Interviewer: What is the starting design, and how does it sit? It is a 64-residue minibinder against a PTS EIIA type-1 domain-containing protein from Oscillospiraceae.

Target: MNSQMKLFQKSQSAHVILAPQTGRAVALTEIPDPVFSGKVLGDGAAVIPCGSQVLAPVTGTVVQIASTLHAICMESDDGLDILIHLGLDTVNLKGRGFQCHVQTGQHVKAGTLLMEMDVEQIRSAGLNPVTLCIITNMECVRELTSYTGKTEAGNTVLLSYVRS

Starting binder: MLEEIKEWLRSSKNFDEFRYFFDELGEEKAKELFKKALREKLGKDKSDEEIEEILERIKYIYFI

Computed backbone of the complex, before any changes:
């Protein structure tokens, strides 16, 4: 056993959302897309990825996977609706560069592999691979704190929140 | 359908519901109602052009 596992379990019960990717977390307001940076779809944070794996940021259910694989929607066990949007304008890839490892309806634990994205292929297509992690039902959240800087997928706290 | 669109803007924002509004209402009516709901959500200081641009970006994000 190790205390790292107990810390992760406590983090989930302490209303946290883990980084879905290894890379660098940035504020949502820095994203060059006015819908995301204007928080039209909700509030959250983003990760500039340096690895291919996209891990579940919360324990919950996969409720939808975009047919072009550029986005996954989850409902956390705590009742949050989470949009994980993989890159900007990546709908244009029509699924190329993405490999899905889960199915709609599947319940997963935080840290479960959801998707692999080929960051190099996305950049080669002239697209931004930044990944958005958005709470879309912000009426359920009274306070949201984002944590910028280096992330380790499935381990680093990306967001912490207080329920309404 | 306006109240359902407003609810979508407050809730999960899932892809199937978004597509359903456009399929059910048709393109022009769905855009009309979405722009109305977006103005209410985002405030009256946004121009019609800004609201239209936001909606077109949402449609792009949701692949319709």
């Amino acid at each position: 056993m190790n205390s790292q596992m107990k810390l992760f379990q406590k983090s989930q019960s302490a209303h946290v959302i883990l980084a879905p990717q290894t890379g660098r977390a940035v504020a949502l307001t820095e994203i060059p897309d006015p819908v995301f940076s204007g928080k039209v779809l909700g509030d959250g944070a983003a990760v500039i990825p340096c690895g291919s794996q996209v891990l579940a940021p919360v324990t919950g259910t996969v409720v939808q996977i975009a047919s072009t694989l550029h986005a996954i929607c989850m409902e956390s066990d705590d009742g949050l609706d989470i949009l994980i949007h993989l890159g900007l304008d990546t709908v244009n890839l029509k699924g190329r560069g993405f490999q899905c490892h889960v199915q709609t309806g599947q319940h997963v634990k935080a840290g479960t592999l959801l998707m692999e994205m080929d960051v190099e292929q996305i950049r080669s297509a002239g697209l931004n691979p930044v990944t958005l992690c958005i709470i879309t039902n912000m009426e359920c959240v009274r306070e949201l704190t984002s944590y910028t800087g280096k992330t380790e997928a499935g381990n680093t706290v990306l967001l912490s929140y207080v329920r309404s | 359908m306006l109240e359902e669109i407003k609810e979508w803007l407050r809730s999960s924002k899932n892809f199937d519901e978004f597509r359903y509004f456009f399929d059910e209402l048709g393109e022009e009516k769905a855009k009309e109602l979405f722009k109305k709901a977006l103005r209410e959500k985002l405030g009256k200081d946004k121009s019609d052009e800004e609201i239209e641009e936001i909606l077109e970006r949402i449609k792009y994000i949701y692949f319709i």

Designer: Every structure and binding outcome here is computed rather than measured. The binder's fourth helix lays Ile54, Ile58, Ile61 and Tyr62 across a hydrophobic patch formed by target Val35, Phe36, Val40 and Leu41, with binder Arg57 and Tyr60 alongside. The loop after the first helix meets target Thr136, and binder Phe15 rests against the target's strands.

Interviewer: The first round makes two binder mutations, Ser12 to Arg and Phe63 to Glu. What happens?

Designer: Both are loop residues: Ser12 makes a backbone hydrogen bond to target Thr136, and Phe63 lies against target Ala66 and His70. Predicted affinity increases greatly, and this becomes the template, the design that further mutations build on. Arg12 keeps the backbone bond, touches target Val63 and forms salt bridges with Glu75 and Asp81. Glu63 hydrogen-bonds to the side chains and backbone of target Ser67 and Thr68. Both seem to suit their polar surroundings, but their contributions cannot be separated.

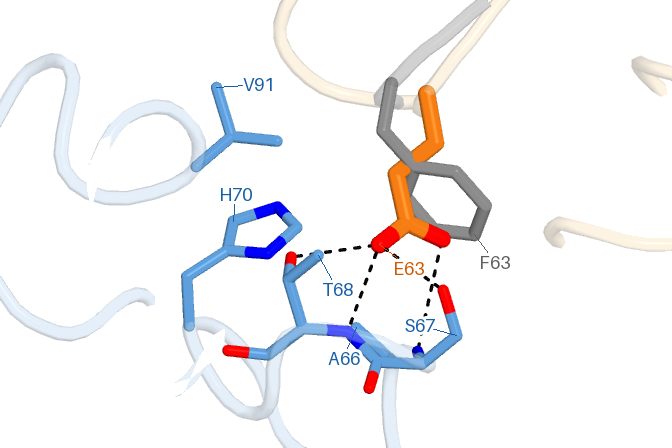
Phe63 to Glu near target Ser67, Thr68 and His70, with the old side chain gray, the new one orange and target residues blue. In every panel, a dashed line is a polar contact in that particular model; the text goes by what most predictions agree on, which may be fewer bonds.

Interviewer: What about Ser11 to Gly?

Designer: This loop serine bonds through its backbone to target Thr136. With glycine, predicted affinity increases, so the mutation joins the template. The bond is unchanged and does not explain the gain. Perhaps the loop adopts its bound shape more easily without a side chain here.

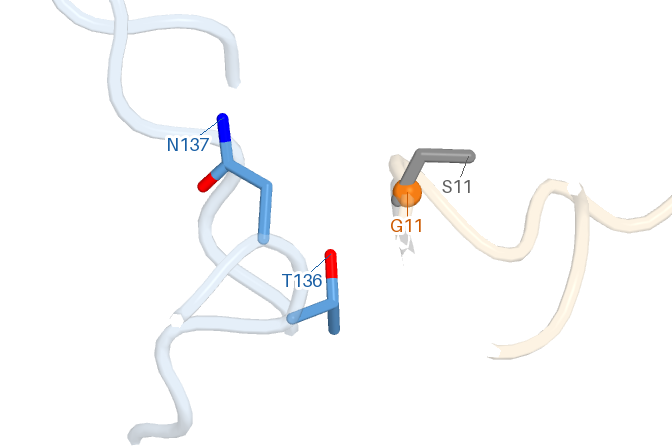
Ser11 to Gly beside target Thr136 and Asn137.

Interviewer: And Arg57 to Glu, in the fourth helix?

Designer: Arg57 forms salt bridges with target Asp33 and Asp89 and leans on Val35. Predicted affinity decreases sharply, and arginine stays. Glutamate still reaches Val35 but puts a negative charge beside both aspartates, probably turning attraction into repulsion.

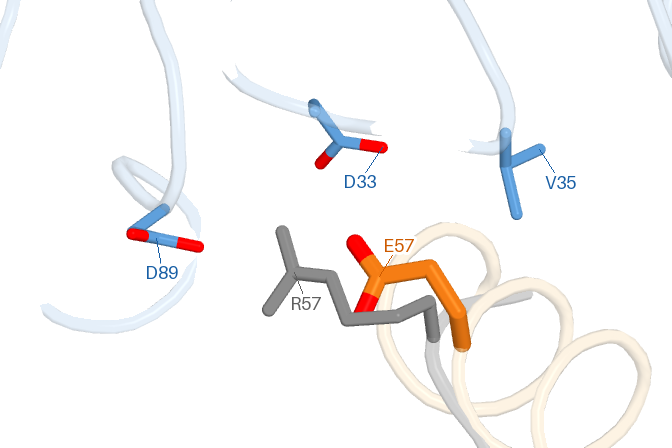
Arg57 to Glu with target Asp33, Val35 and Asp89.

Interviewer: How does Glu53 to Tyr fare, on the same helix?

Designer: Glu53 has no consistent contact with the target. Predicted affinity is essentially unchanged, so the template keeps glutamate. The tyrosine reaches target Pro34, but that extra contact apparently adds little.

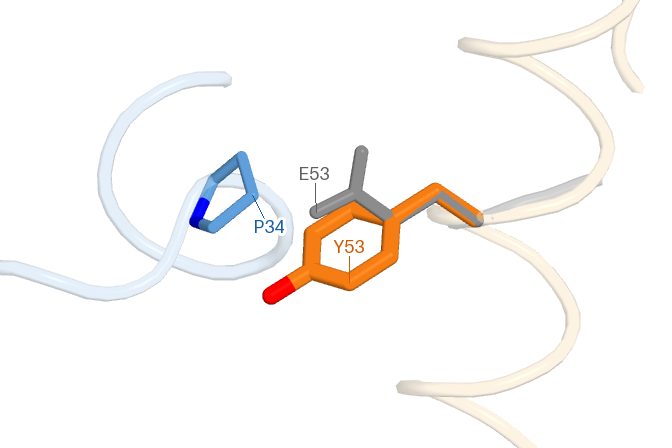
Glu53 to Tyr beside target Pro34.

Interviewer: What does Tyr62 to Phe do?

Designer: Tyr62, at the end of that helix, sits against target Leu41. The mutation increases predicted affinity and is carried forward. Phe62 keeps the Leu41 contact, and a ring without the hydroxyl may suit this hydrophobic spot better. The gain comes despite losses elsewhere, including binder Arg12's backbone bond to target Thr136.

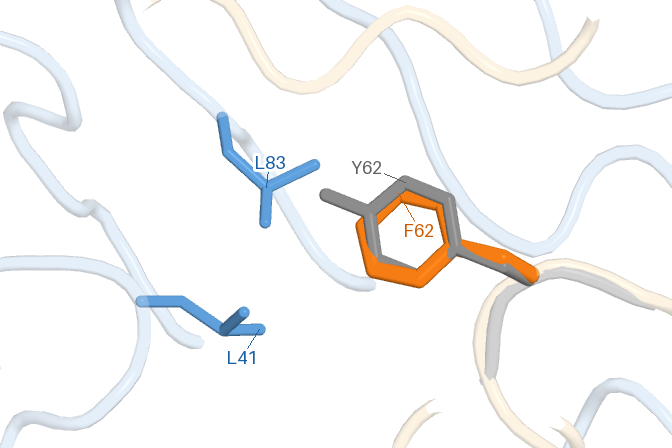
Tyr62 to Phe with target Leu41 and Leu83.

Interviewer: Next comes Phe15 to Leu, in the second helix.

Designer: In this template, Phe15 contacts target Gln64, Ala66 and His70, and its backbone bonds to Gln64. There is a large decrease in predicted affinity, so Phe15 remains. Leucine keeps only the backbone bond, suggesting that it cannot cover the surface the ring does.

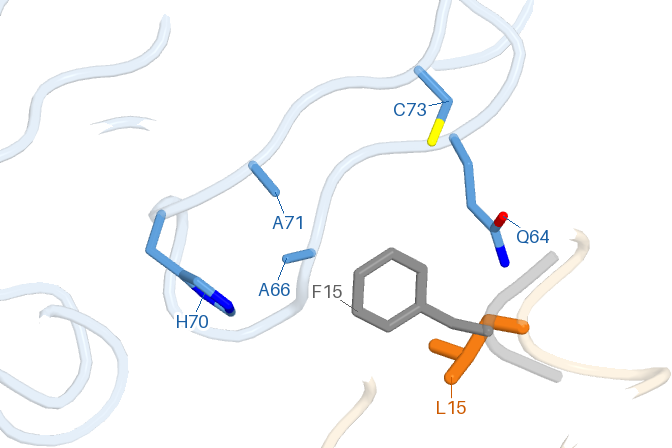
Phe15 to Leu near target Gln64, Ala66 and His70.

Interviewer: What if Glu63 changes to Trp?

Designer: Glu63 hydrogen-bonds to target Ser67 and Thr68 and touches His70. Predicted affinity decreases steeply, and the mutation is dropped. Tryptophan contacts only target Val91, and binder Arg10 also loses its salt bridge to target Glu139. Bulk seems a poor replacement for the hydrogen bonds.

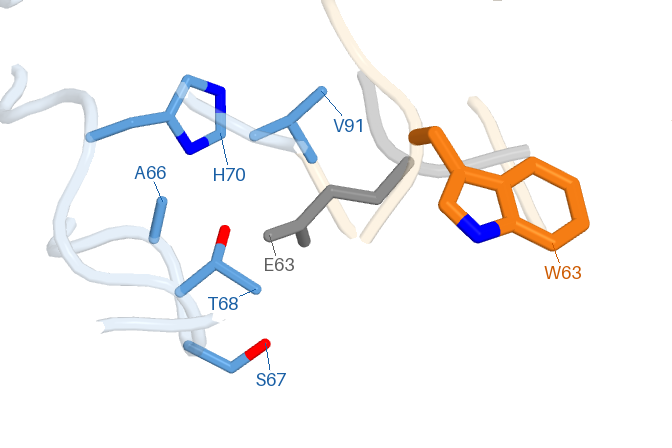
Glu63 to Trp near target Ser67, Thr68, His70 and Val91.

Interviewer: And Gly11 to Gln?

Designer: Gly11 has just its backbone bond to target Thr136. Here predicted affinity decreases, leaving glycine in place. Glutamine loses that bond and only grazes target Asp81, Thr136, Asn137 and Glu139, so its side chain may disturb how the loop sits.

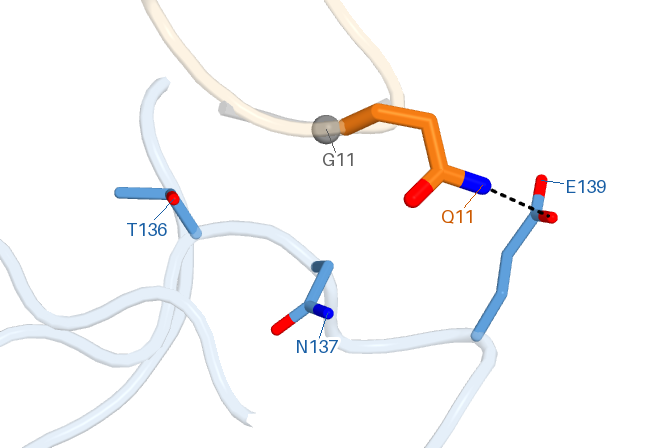
Gly11 to Gln with target Thr136, Asn137 and Glu139.

Interviewer: How about Gly11 to Met?

Designer: Starting from the same glycine and its Thr136 bond, predicted affinity decreases greatly, and the template stands. Methionine contacts target Leu41 and Thr136 but loses the backbone bond. Its neighbors shift too: Arg10 gains a backbone bond to Thr136, while Arg10, Arg12 and Lys13 lose packing against target Glu139, Val63 and Leu41, respectively. Making room for methionine probably costs more than its contacts return.

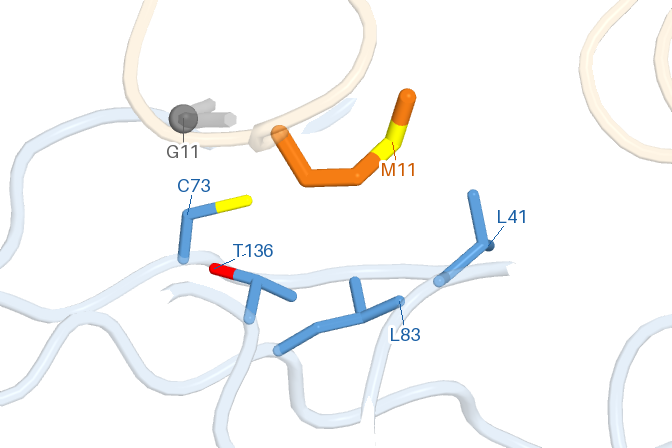
Gly11 to Met near target Leu41 and Thr136, with the old binder laid onto the new pose.

Interviewer: What comes of Glu63 to Leu?

Designer: This replaces the glutamate bonded to target Ser67 and Thr68. Predicted affinity decreases sharply, so Glu63 is retained. Leucine rests against target His70 and Val91, but its side chain cannot hydrogen-bond, which again points to those bonds as glutamate's main contribution.

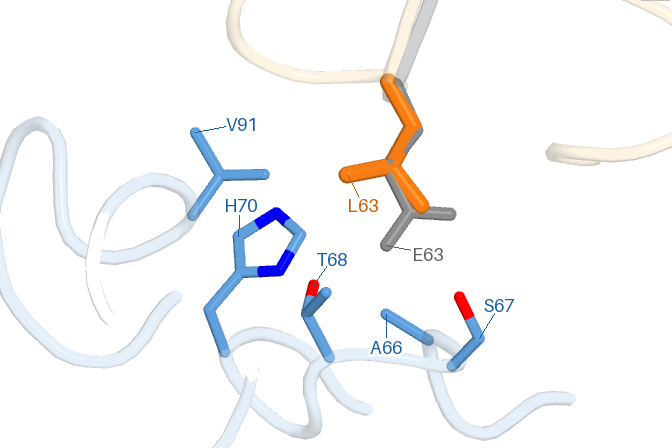
Glu63 to Leu near target Ser67, Thr68, His70 and Val91.

Interviewer: And Asp16 to Ala, in the second helix?

Designer: In the template, Asp16 only brushes target Gln64. Predicted affinity holds about level, and the mutation is not adopted. Alanine makes no lasting contact, so the aspartate was probably contributing little.

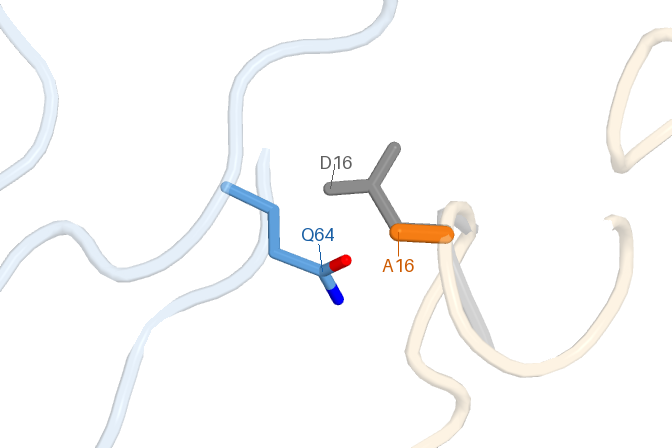
Asp16 to Ala beside target Gln64.

Interviewer: What about Asp16 to Glu?

Designer: From that same faint contact with Gln64, predicted affinity hardly moves, and Asp16 stays. The longer glutamate also just skims Gln64, consistent with a tolerant position at the interface's edge.

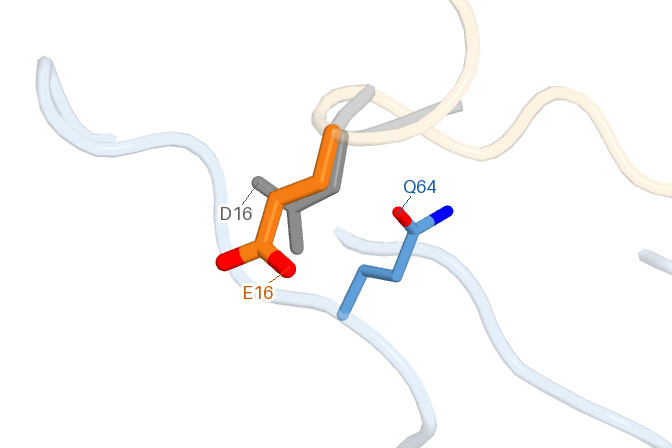
Asp16 to Glu beside target Gln64.

Interviewer: This round pairs Phe62 to Thr with Glu63 to Arg. What follows?

Designer: Phe62 covers target Leu41, while Glu63 bonds to target Ser67 and Thr68. The pair greatly decreases predicted affinity and is set aside. Thr62 has no stable contact, and Arg63 meets only target Val91. Lost packing and lost hydrogen bonds could both matter, in unknown shares.

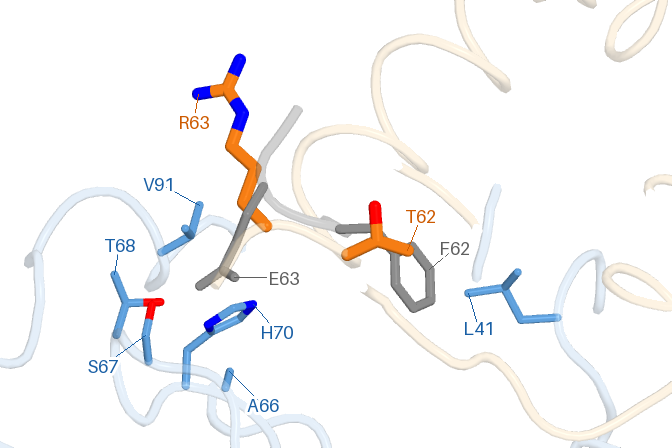
Phe62 to Thr and Glu63 to Arg with target Leu41, Ser67, Thr68 and Val91.

Interviewer: And Phe15 to Ala together with Glu63 to Asp?

Designer: Phe15 lies on target Gln64, Ala66 and His70, and Glu63 holds target Ser67 and Thr68. Predicted affinity decreases by a wide margin, so neither mutation is kept. Ala15 retains only its backbone bond to Gln64, and Asp63 touches only target Val91. Aspartate has the same charge but seems too short for glutamate's bonds, though the missing ring could also account for the drop.

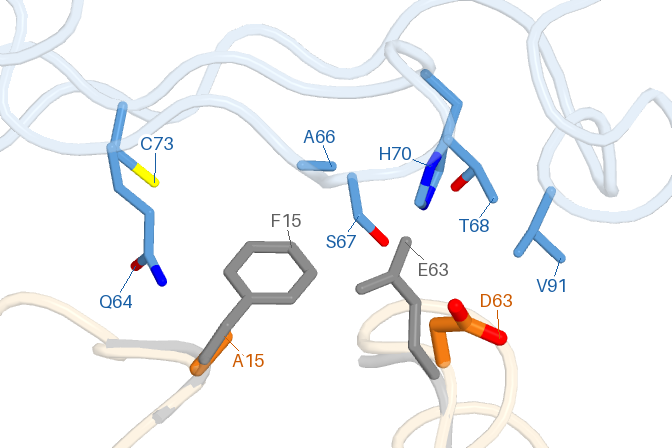
Phe15 to Ala and Glu63 to Asp with target Gln64, Ser67, Thr68 and Val91.

Interviewer: How do Leu42 to Tyr and Ile58 to Val do together?

Designer: Leu42, in the third helix, touches target Val40, and Ile58 spans target Val35 and Leu41. Predicted affinity decreases, and the template keeps both originals. Tyr42 only grazes target Gly38, Lys39 and Val40, Val58 no longer reaches Leu41, and binder Lys41 loses contact with Val40. Looser hydrophobic packing is a likely cause, though neither mutation can be singled out.

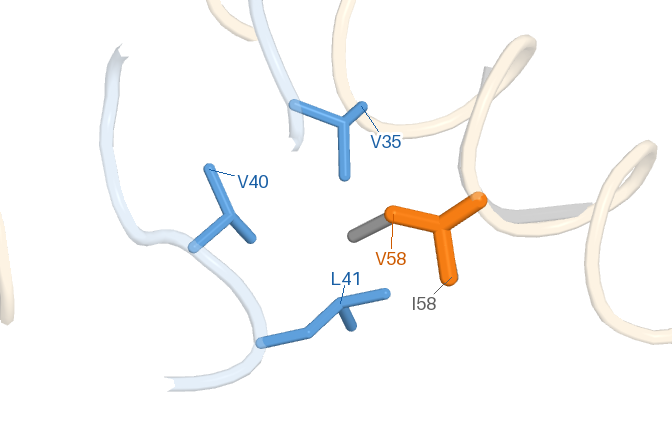
Ile58 to Val with target Val35, Val40 and Leu41.

Interviewer: What does Gly11 to Asn give?

Designer: Against glycine, with its backbone bond to target Thr136, predicted affinity decreases, so Gly11 remains. Asparagine preserves the bond, leaving the loss unexplained by contacts. It does fit the idea that this loop sits best with no side chain here.

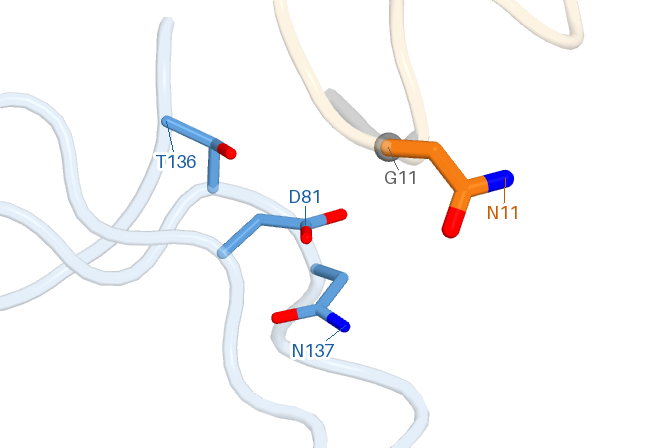
Gly11 to Asn near target Asp81, Thr136 and Asn137.

Interviewer: And Leu42 to Ile?

Designer: Leu42 rests on target Val40. Predicted affinity is about the same, and leucine stays. Isoleucine makes the same contact, although binder Lys41 loses its own with Val40. Either aliphatic side chain appears adequate.

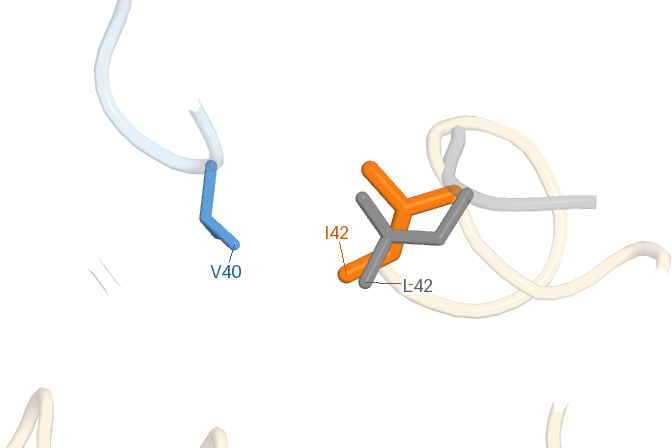
Leu42 to Ile beside target Val40.

Interviewer: Which design comes out best overall?

Designer: The one carrying Ser11 to Gly, Ser12 to Arg, Tyr62 to Phe and Phe63 to Glu. Its predicted affinity is far above that of the start, and its interface is modelled with confidence.

Final binder: MLEEIKEWLRGRKNFDEFRYFFDELGEEKAKELFKKALREKLGKDKSDEEIEEILERIKYIFEI

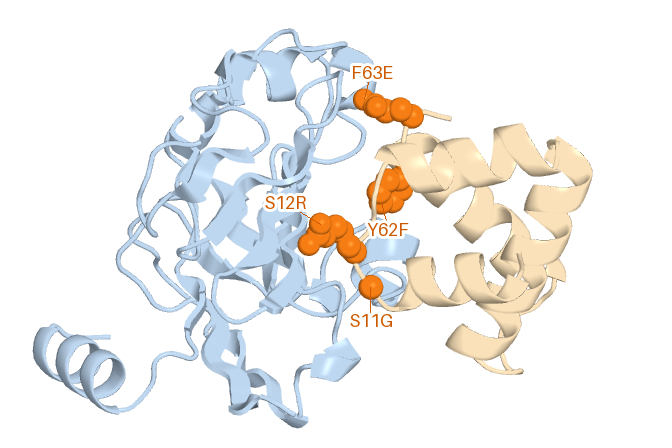
The final complex, with the target pale blue, the binder pale orange and side chains that differ from the start as orange spheres.

Interviewer: So what does this target want from a binder?

Designer: The predictions favor a hydrophobic center flanked by well-placed charges. Binder Leu42, Ile54, Ile58, Ile61 and Phe62 cover target Val35, Phe36, Val40 and Leu41, with phenylalanine preferred to tyrosine at 62. Around them, the favored binder residues are Arg57 between target Asp33 and Asp89, Glu63 bonding to target Ser67 and Thr68, the Phe15 ring against target Gln64 and His70, and Gly11 beside target Thr136. Arg12 complements target Glu75 and Asp81, though its benefit is never isolated.

The mutations at binder positions 16 and 53 make little predicted difference. The predictions argue against a negative charge at 57, a smaller side chain at 15, hydrophobic replacements at 63 and side chains at 11, even those that add contacts.